# Substitutions at a nanobody interface with a Cyanidiaceae protein

The starting design is a nanobody (VHH) that sits mainly against a helix of its target, a ribosomal protein/NADH dehydrogenase domain-containing protein from Cyanidiaceae. Every structure here is modelled, and every statement about binding is a prediction from those models, not a measurement.

Target sequence: MAWVARLSITFHELRFIYHTQAPSSAGVRAFLERHYATVKELNPGLPIYVRPSDGVPEPYVAARIGGGEYLKREAGGQSADGVMRLLEQMVAVTPPLDPLMRRHQLADVV

Starting nanobody: EVQLQASGGGLVQPGGSLRLSCAASGITVSTYHMSWYRQAPGKQREVVATIAINGYINYQDSVEGRFTISRDMAKNTVYLQMNSLKPEDTAVYFCNAFTLRGSSPDYWGQGTQVTVSS

Backbone model:
């Protein structure tokens, strides 16, 4: 729970890319149903882009980190709680953004 | 085939120290992110300390300054040195290995009990 708020001090933005029908994306769809509201409440200024894309073969989570780089992680076959653990692990291995250079976070577009 | 063997738990007085060990086989510790988690009775499992593949180290705020994660490549082992222990540190401690690739499984060790009695 306490780590969820660290998403906004660690990442400039998050992206969730998933297939609306494919079984490999079922966990990302369930995460969006069950956990997304909590993630957004604890990170109100963090831009989070939720992109259904039926042209991609596998779902993924992406995050923009310090220096402008993207961290991209495959999420196929994960449960809803598996996607939450993936986010926790991404935070655990990523240095937080420099407080003096953090950008103003934008409202989420879903 | 992959095994993570956690050890070093025990009963200790407040202010005391313990060193937990996580001996790995079937993987090389330098090629995985390695974390220590803990779970107190009735609580959710939480991450305590992580050493990333590239050596970046992250601690939970409540343990920073008291706990130190490290790894010994020659022994293929990750350690958690726990100093200035408090009753709220009482939990079962688990080690975890992961790479964040969707096709790679996480690996979990068996827990080792740490009890800090007042």
């Amino acid at each position: 729970m306490a780590w969820v708020a660290r998403l906004s001090i660690t990442f400039h933005e998050l992206r969730f890319i998933y297939h609306t029908q494919a079984p490999s994306s079922a966990g990302v769809r369930a995460f969006l149903e069950r956990h997304y509201a909590t993630v957004k409440e604890l990170n109100p200024g963090l831009p989070i882009y939720v992109r259904p894309s039926d042209g991609v073969p596998e779902p993924y989570v992406a995050a923009r980190i310090g220096g402008g780089e993207y961290l991209k992680r495959e999420a196929g076959g994960q449960s809803a709680d598996g996607v939450m653990r993936l986010l926790e692990q991404m935070v655990a291995v990523t240095p937080p953004l420099d407080p003096l250079m953090r950008r103003h976070q934008l409202a989420d577009v879903v | 085939e992959v095994q993570l063997q956690a050890s070093g738990g025990g009963l200790v007085q407040p202010g005391g120290s313990l060193r937990l060990s996580c001996a790995a086989s079937g993987i090389t510790v330098s090629t995985y992110h390695m974390s220590w988690y803990r779970q107190a009775p009735g609580k959710q499992r939480e991450v305590v300390a992580t050493i990333a593949i590239n050596g970046y180290i992250n601690y939970q705020d409540s343990v920073e300054g008291r706990f130190t994660i490290s790894r010994d490549m020659a022994k293929n082992t990750v350690y958690l040195q726990m100093n200035s222990l408090k009753p709220e540190d009482t939990a079962v401690y688990f080690c975890n290995a992961f790479t964040l690739r969707g096709s790679s499984p996480d690996y979990w060790g068996q827990g080792t009990q740490v009890t800090v009695s007042s």

Numbering is sequential along each chain, not by an antibody scheme. Binder H33 (CDR1), A52 and Y56 (CDR2) and F98 (CDR3) gather around target V93, while binder T50 and N58 meet target A92. CDR3 also reaches target R73, Q89 and M90, and framework residues V47 and W108 rest against target E88 and R85, respectively.

Each mutant is built on and compared with the reference, the best design so far.

## F98S+L100R

Both positions are in CDR3, where F98 touches target Q89 and V93, and L100 touches target R73, Q89 and M90. The predicted outcome for engagement of the target is a large loss.

The mutant has no reliable modelled placement. Serine gives up a broad nonpolar face and arginine brings positive charge near target R73, so either could be responsible.

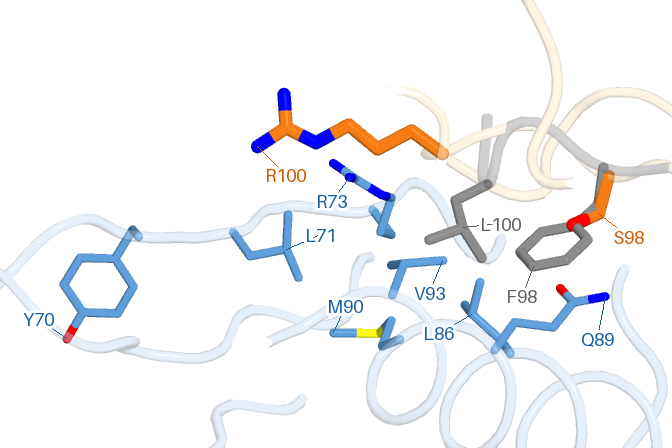
F98S+L100R near target R73, Q89, M90 and V93, with old side chains gray, new ones orange and target residues blue. These views use one predicted model apiece and draw its polar contacts as dashes; the description keeps to bonds found in a majority of the models.

## F98H

This time only F98, the ring against target Q89 and V93, changes. F98H likely makes a much looser binder than the reference.

The model cannot settle on a bound arrangement. Histidine keeps a ring, but a smaller and more polar one, probably a poor partner for valine's methyl groups.

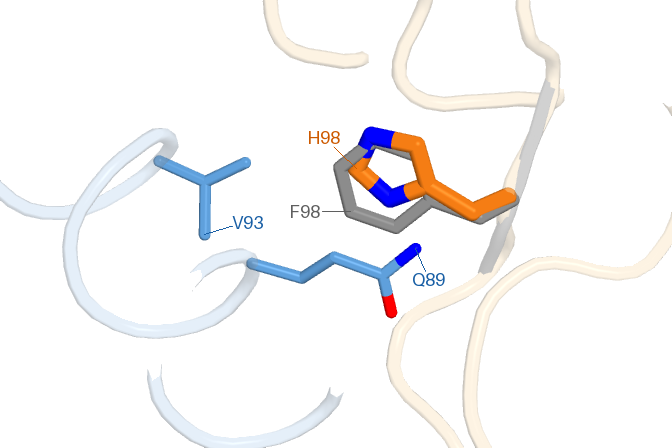
F98H beside target Q89 and V93.

## H33Y+N58M

In CDR1, H33 touches target V93. In CDR2, N58 lies against target A92 and hydrogen-bonds to the backbone of V91 and A92. The predicted verdict is sharply reduced binding.

No trustworthy complex emerges. Methionine cannot replace those hydrogen bonds and tyrosine may crowd V93, but the two effects cannot be separated.

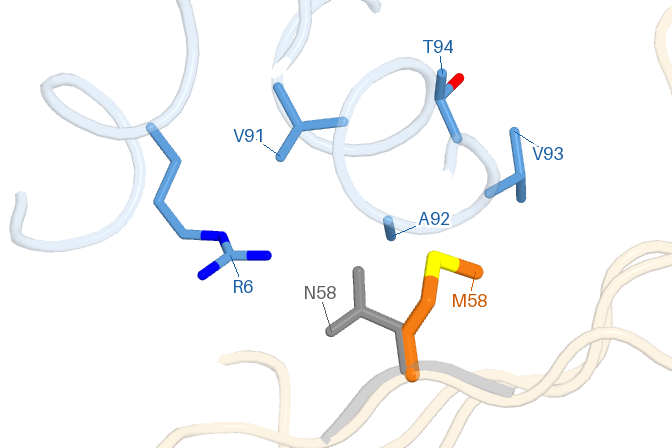
N58M near target V91, A92 and V93.

## T50K+S103L

T50 in CDR2 rests against target A92, while S103 in CDR3 only grazes target E74. The pair is predicted to be strongly unfavorable.

The docking is too uncertain to read contacts from. A long, charged lysine plausibly fits badly against the small alanine, though S103L may contribute.

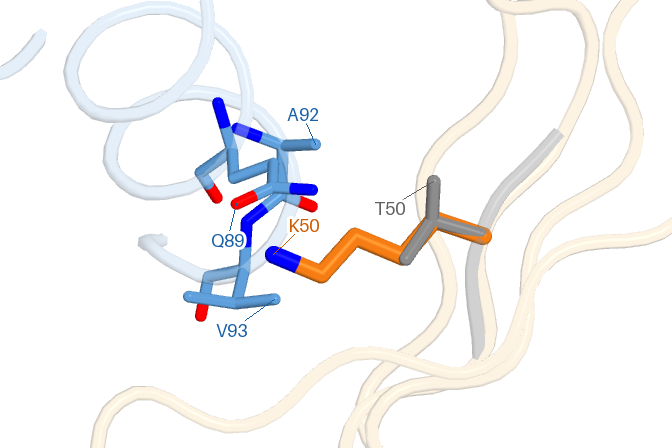
T50K near target Q89, A92 and V93.

## Y56I+L100F

Binder Y56 spans target V93, T94 and P95 where the helix ends, and L100 contacts target R73, Q89 and M90. The binder bearing both substitutions is predicted to fall far short of the reference.

Its position on the target is unresolved. Both new residues are hydrophobic, so shape may be the trouble: one site loses a flat ring and the other gains bulk.

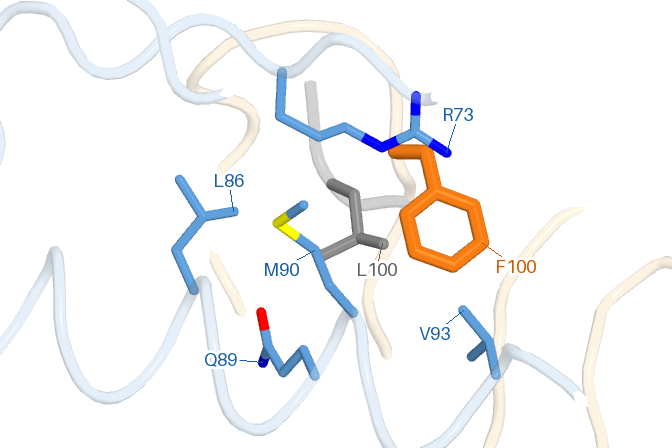
L100F near target R73, Q89 and M90.

## Y56R

Here the tyrosine covering target V93, T94 and P95 is the only residue replaced. The expected outcome is a large loss of binding.

Again there is no dependable complex. Aromatic rings sit well against proline, and a flexible, charged arginine is probably a poor substitute on this uncharged patch.

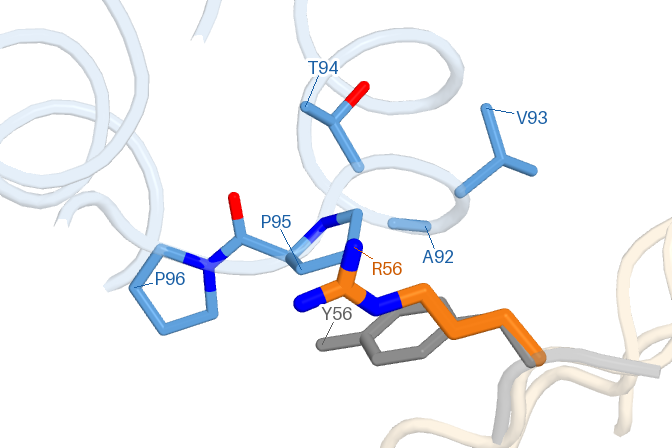
Y56R beside target V93, T94 and P95.

## F98W

Tryptophan enlarges the CDR3 ring that touches target Q89 and V93. F98W likely makes the binder much looser than the reference.

The nanobody shifts, and W98 touches target R73 and V93 but not Q89. Binder L100 also loses R73 and M90. The larger ring seems to fit only at the expense of neighboring contacts.

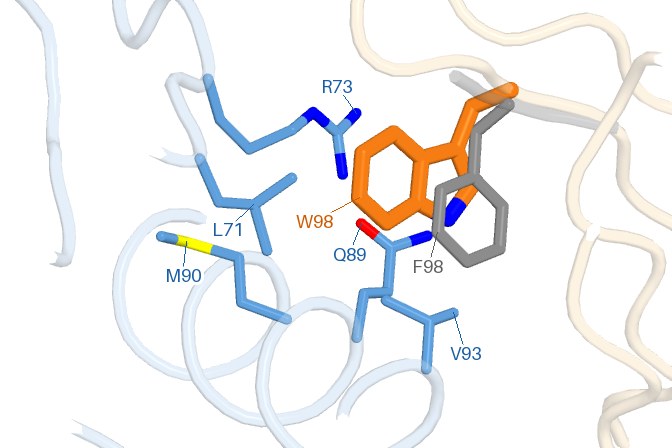
F98W among target R73, Q89, M90 and V93.

## L100T

A smaller, polar threonine replaces the CDR3 leucine that contacts target R73, Q89 and M90. The predicted verdict is greatly improved binding, and this mutant becomes the reference.

T100 now touches target L71 and forms a backbone-to-backbone hydrogen bond with K72. Binder F98 gains contact with R73 and binder R101 forms a salt bridge with E69, although N58 loses its hydrogen bond to the A92 backbone. Threonine is compact and favors extended backbones, which may let CDR3 settle against the target's strand.

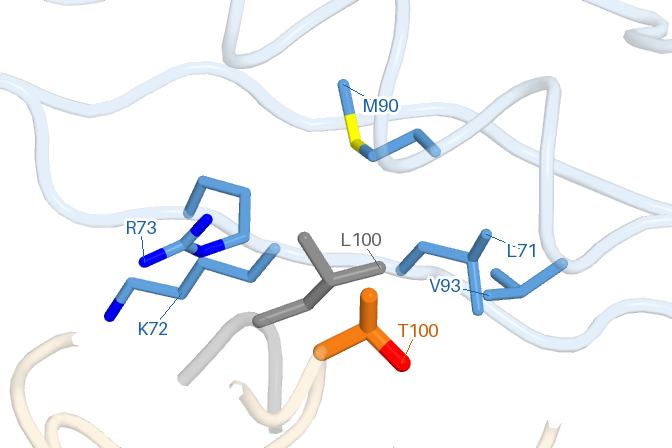
L100T near target L71, K72 and R73.

## F98M

With T100 in place, binder F98 touches target R73, Q89 and V93. Changing it to methionine is predicted to be strongly unfavorable.

The model finds no convincing way to dock the mutant. Methionine is nonpolar too, which suggests that the site also needs the flat, rigid shape of phenylalanine.

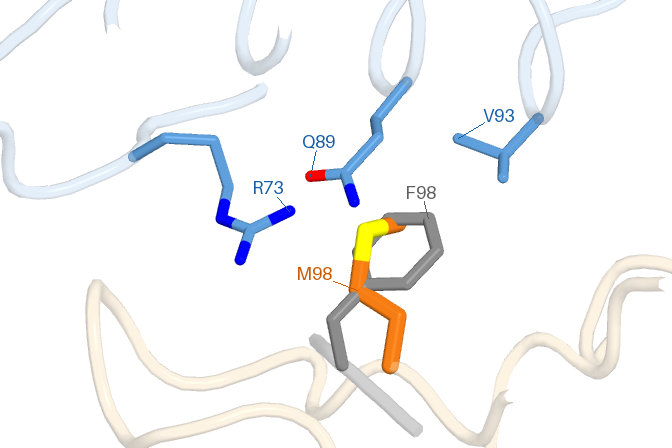
F98M beside target R73, Q89 and V93.

## T100I

Binder T100 touches target L71 and pairs through its backbone with K72. The binder bearing T100I is predicted to underperform the reference.

I100 touches target L71, R73, M90 and V93, but the K72 hydrogen bond is gone and F98 loses R73. Both side chains are beta-branched, so branching alone is not enough. Isoleucine's greater bulk may hold the loop off the strand, costing more than the added nonpolar contact returns.

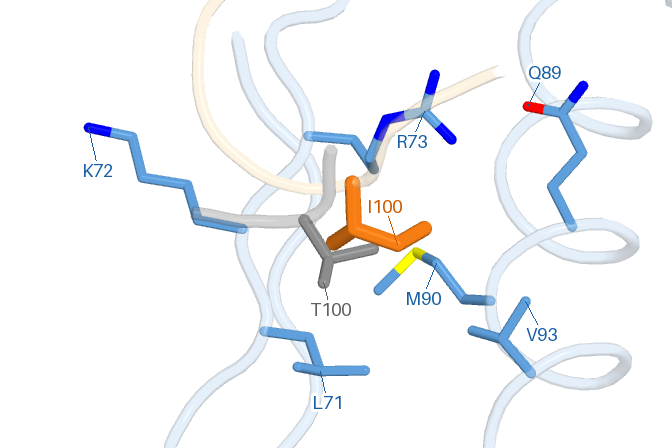
T100I among target L71, K72, R73, M90 and V93.

## F98H+T99Q

Binder F98 contacts target R73, Q89 and V93, and its neighbor T99 makes a backbone hydrogen bond to R73. The modelled outcome for target engagement is a large loss.

No credible bound structure results. F98H was already damaging alone on the starting design, so this says little about glutamine at 99.

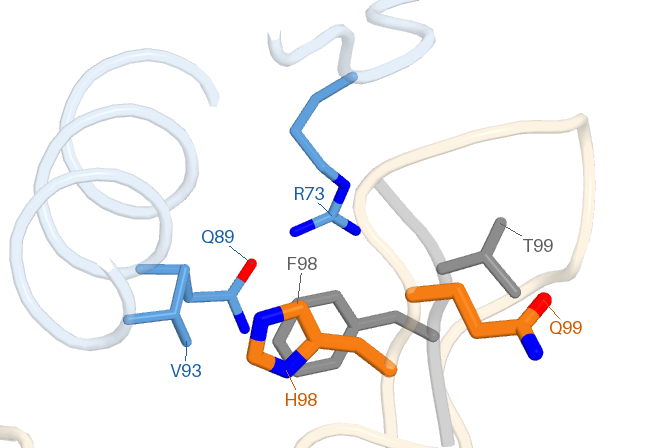
F98H+T99Q near target R73, Q89 and V93.

## T99R+S104N

In CDR3, T99 hydrogen-bonds through its backbone to target R73, which S104 only brushes. The pair likely makes a tighter binder, and it is carried forward with L100T as the new reference.

R99 keeps the backbone bond. N104 lies against target R73 and E74, hydrogen-bonds to the backbone of K72 and E74, and bonds to R73 through both its side chain and its backbone. An amide can both donate and accept hydrogen bonds, which suits an exposed strand. The new contacts point toward N104, but neither substitution is tested alone.

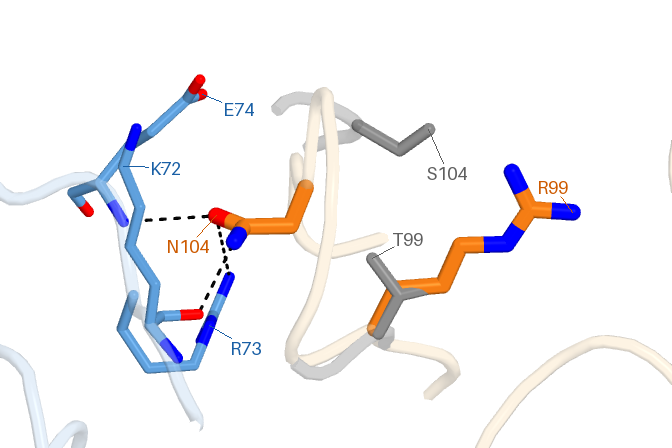
T99R+S104N beside target K72, R73 and E74.

## F98Q+N104E

Binder F98 sits against target R73, Q89 and V93, while N104 hydrogen-bonds along target K72 to E74. The predicted verdict is much reduced binding.

The placement becomes unreliable. Glutamine removes the ring, while glutamate lacks asparagine's side-chain donor and brings negative charge near E74. Either change could explain the drop.

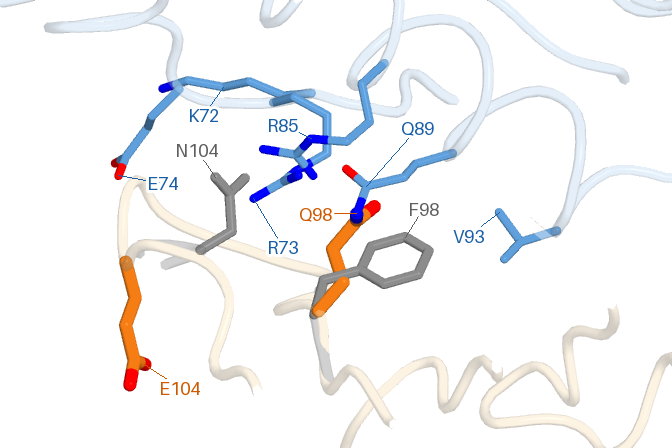
F98Q+N104E near target K72, R73, E74, Q89 and V93.

## F98Y+T100L

This mutant adds a hydroxyl to the ring touching target R73, Q89 and V93, and restores leucine where T100 meets target L71 and K72. The combination is predicted to be strongly unfavorable.

The model yields no well-defined complex. Leucine has already fared much worse than threonine at 100, so the cost of tyrosine itself remains unknown.

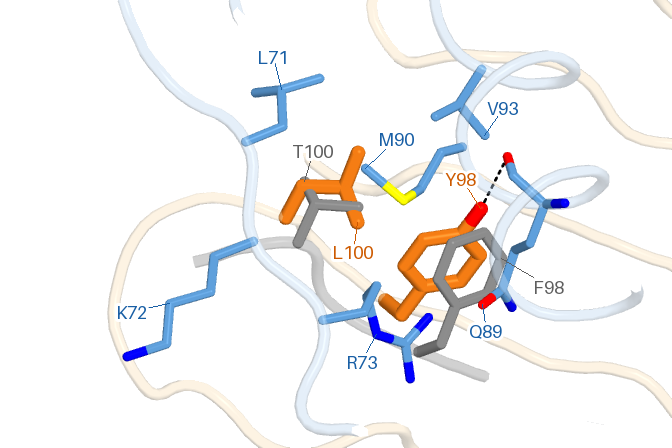
F98Y+T100L among target L71, K72, R73, Q89 and V93.

## N104S+D106L

Binder N104 bonds to the target strand from K72 to E74. In the reference, D106 forms salt bridges with target R73 and R85 and a hydrogen bond with Q89. The binder bearing this pair is expected to do far worse than the reference.

Its binding mode is left uncertain. Earlier references docked with serine at 104, which casts suspicion on losing the carboxylate between the arginines, though D106L is not isolated.

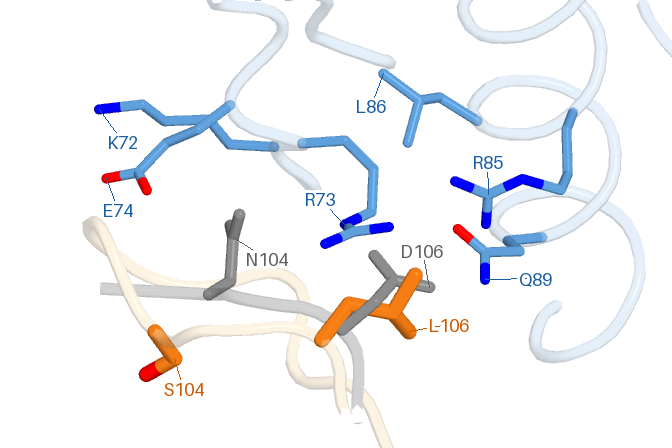
N104S+D106L near target K72, R73, E74, R85 and Q89.

## Y56G

Glycine removes the CDR2 side chain that covers target V93, T94 and P95. The predicted outcome is a large loss of binding.

The nanobody no longer finds a clear seat. As with Y56R, the likely cause is the missing aromatic surface, and glycine may also loosen the loop.

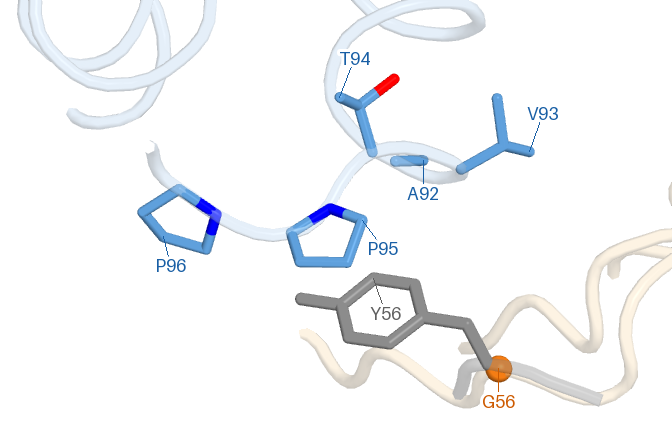
Y56G beside target V93, T94 and P95.

## The final design and what the target wants

The best design is T99R+L100T+S104N. It is predicted to bind far better than the start, and its interface is modelled with confidence.

Final nanobody: EVQLQASGGGLVQPGGSLRLSCAASGITVSTYHMSWYRQAPGKQREVVATIAINGYINYQDSVEGRFTISRDMAKNTVYLQMNSLKPEDTAVYFCNAFRTRGSNPDYWGQGTQVTVSS

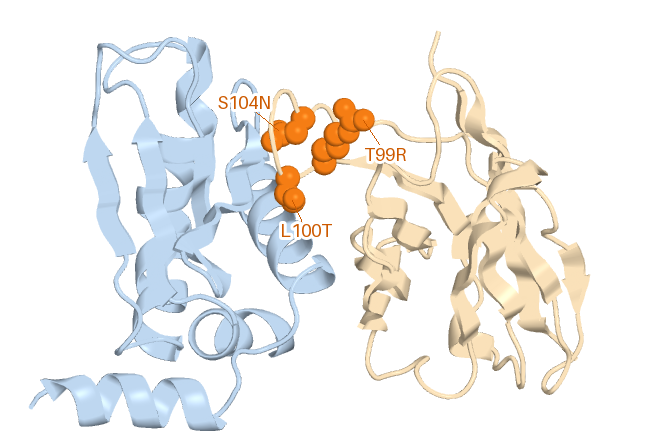
The whole final complex, with the target pale blue, the binder pale orange and side chains that differ from the start as orange spheres.

Around target V93, the predictions favor specific aromatic side chains. Binder F98 does better than a more polar ring, a larger ring or a flexible nonpolar chain, and Y56 does better than arginine or glycine. Binder H33, T50 and N58 line the same helix and are sensible to keep, although they are only changed in pairs.

Along the target strand from E69 to E74, the predictions favor a close, hydrogen-bonded CDR3. That means a compact threonine at binder 100 and asparagine at 104, the latter supported only together with R99. Charge pairing completes the modelled interface, with binder R101 facing target E69 and binder D106 facing R73 and R85.

The models argue against replacing either aromatic, putting a bulkier hydrophobic residue at 100, or stripping the polar side chains from 104 and 106 together. On this strand, backbone pairing appears to be worth more than extra nonpolar contact.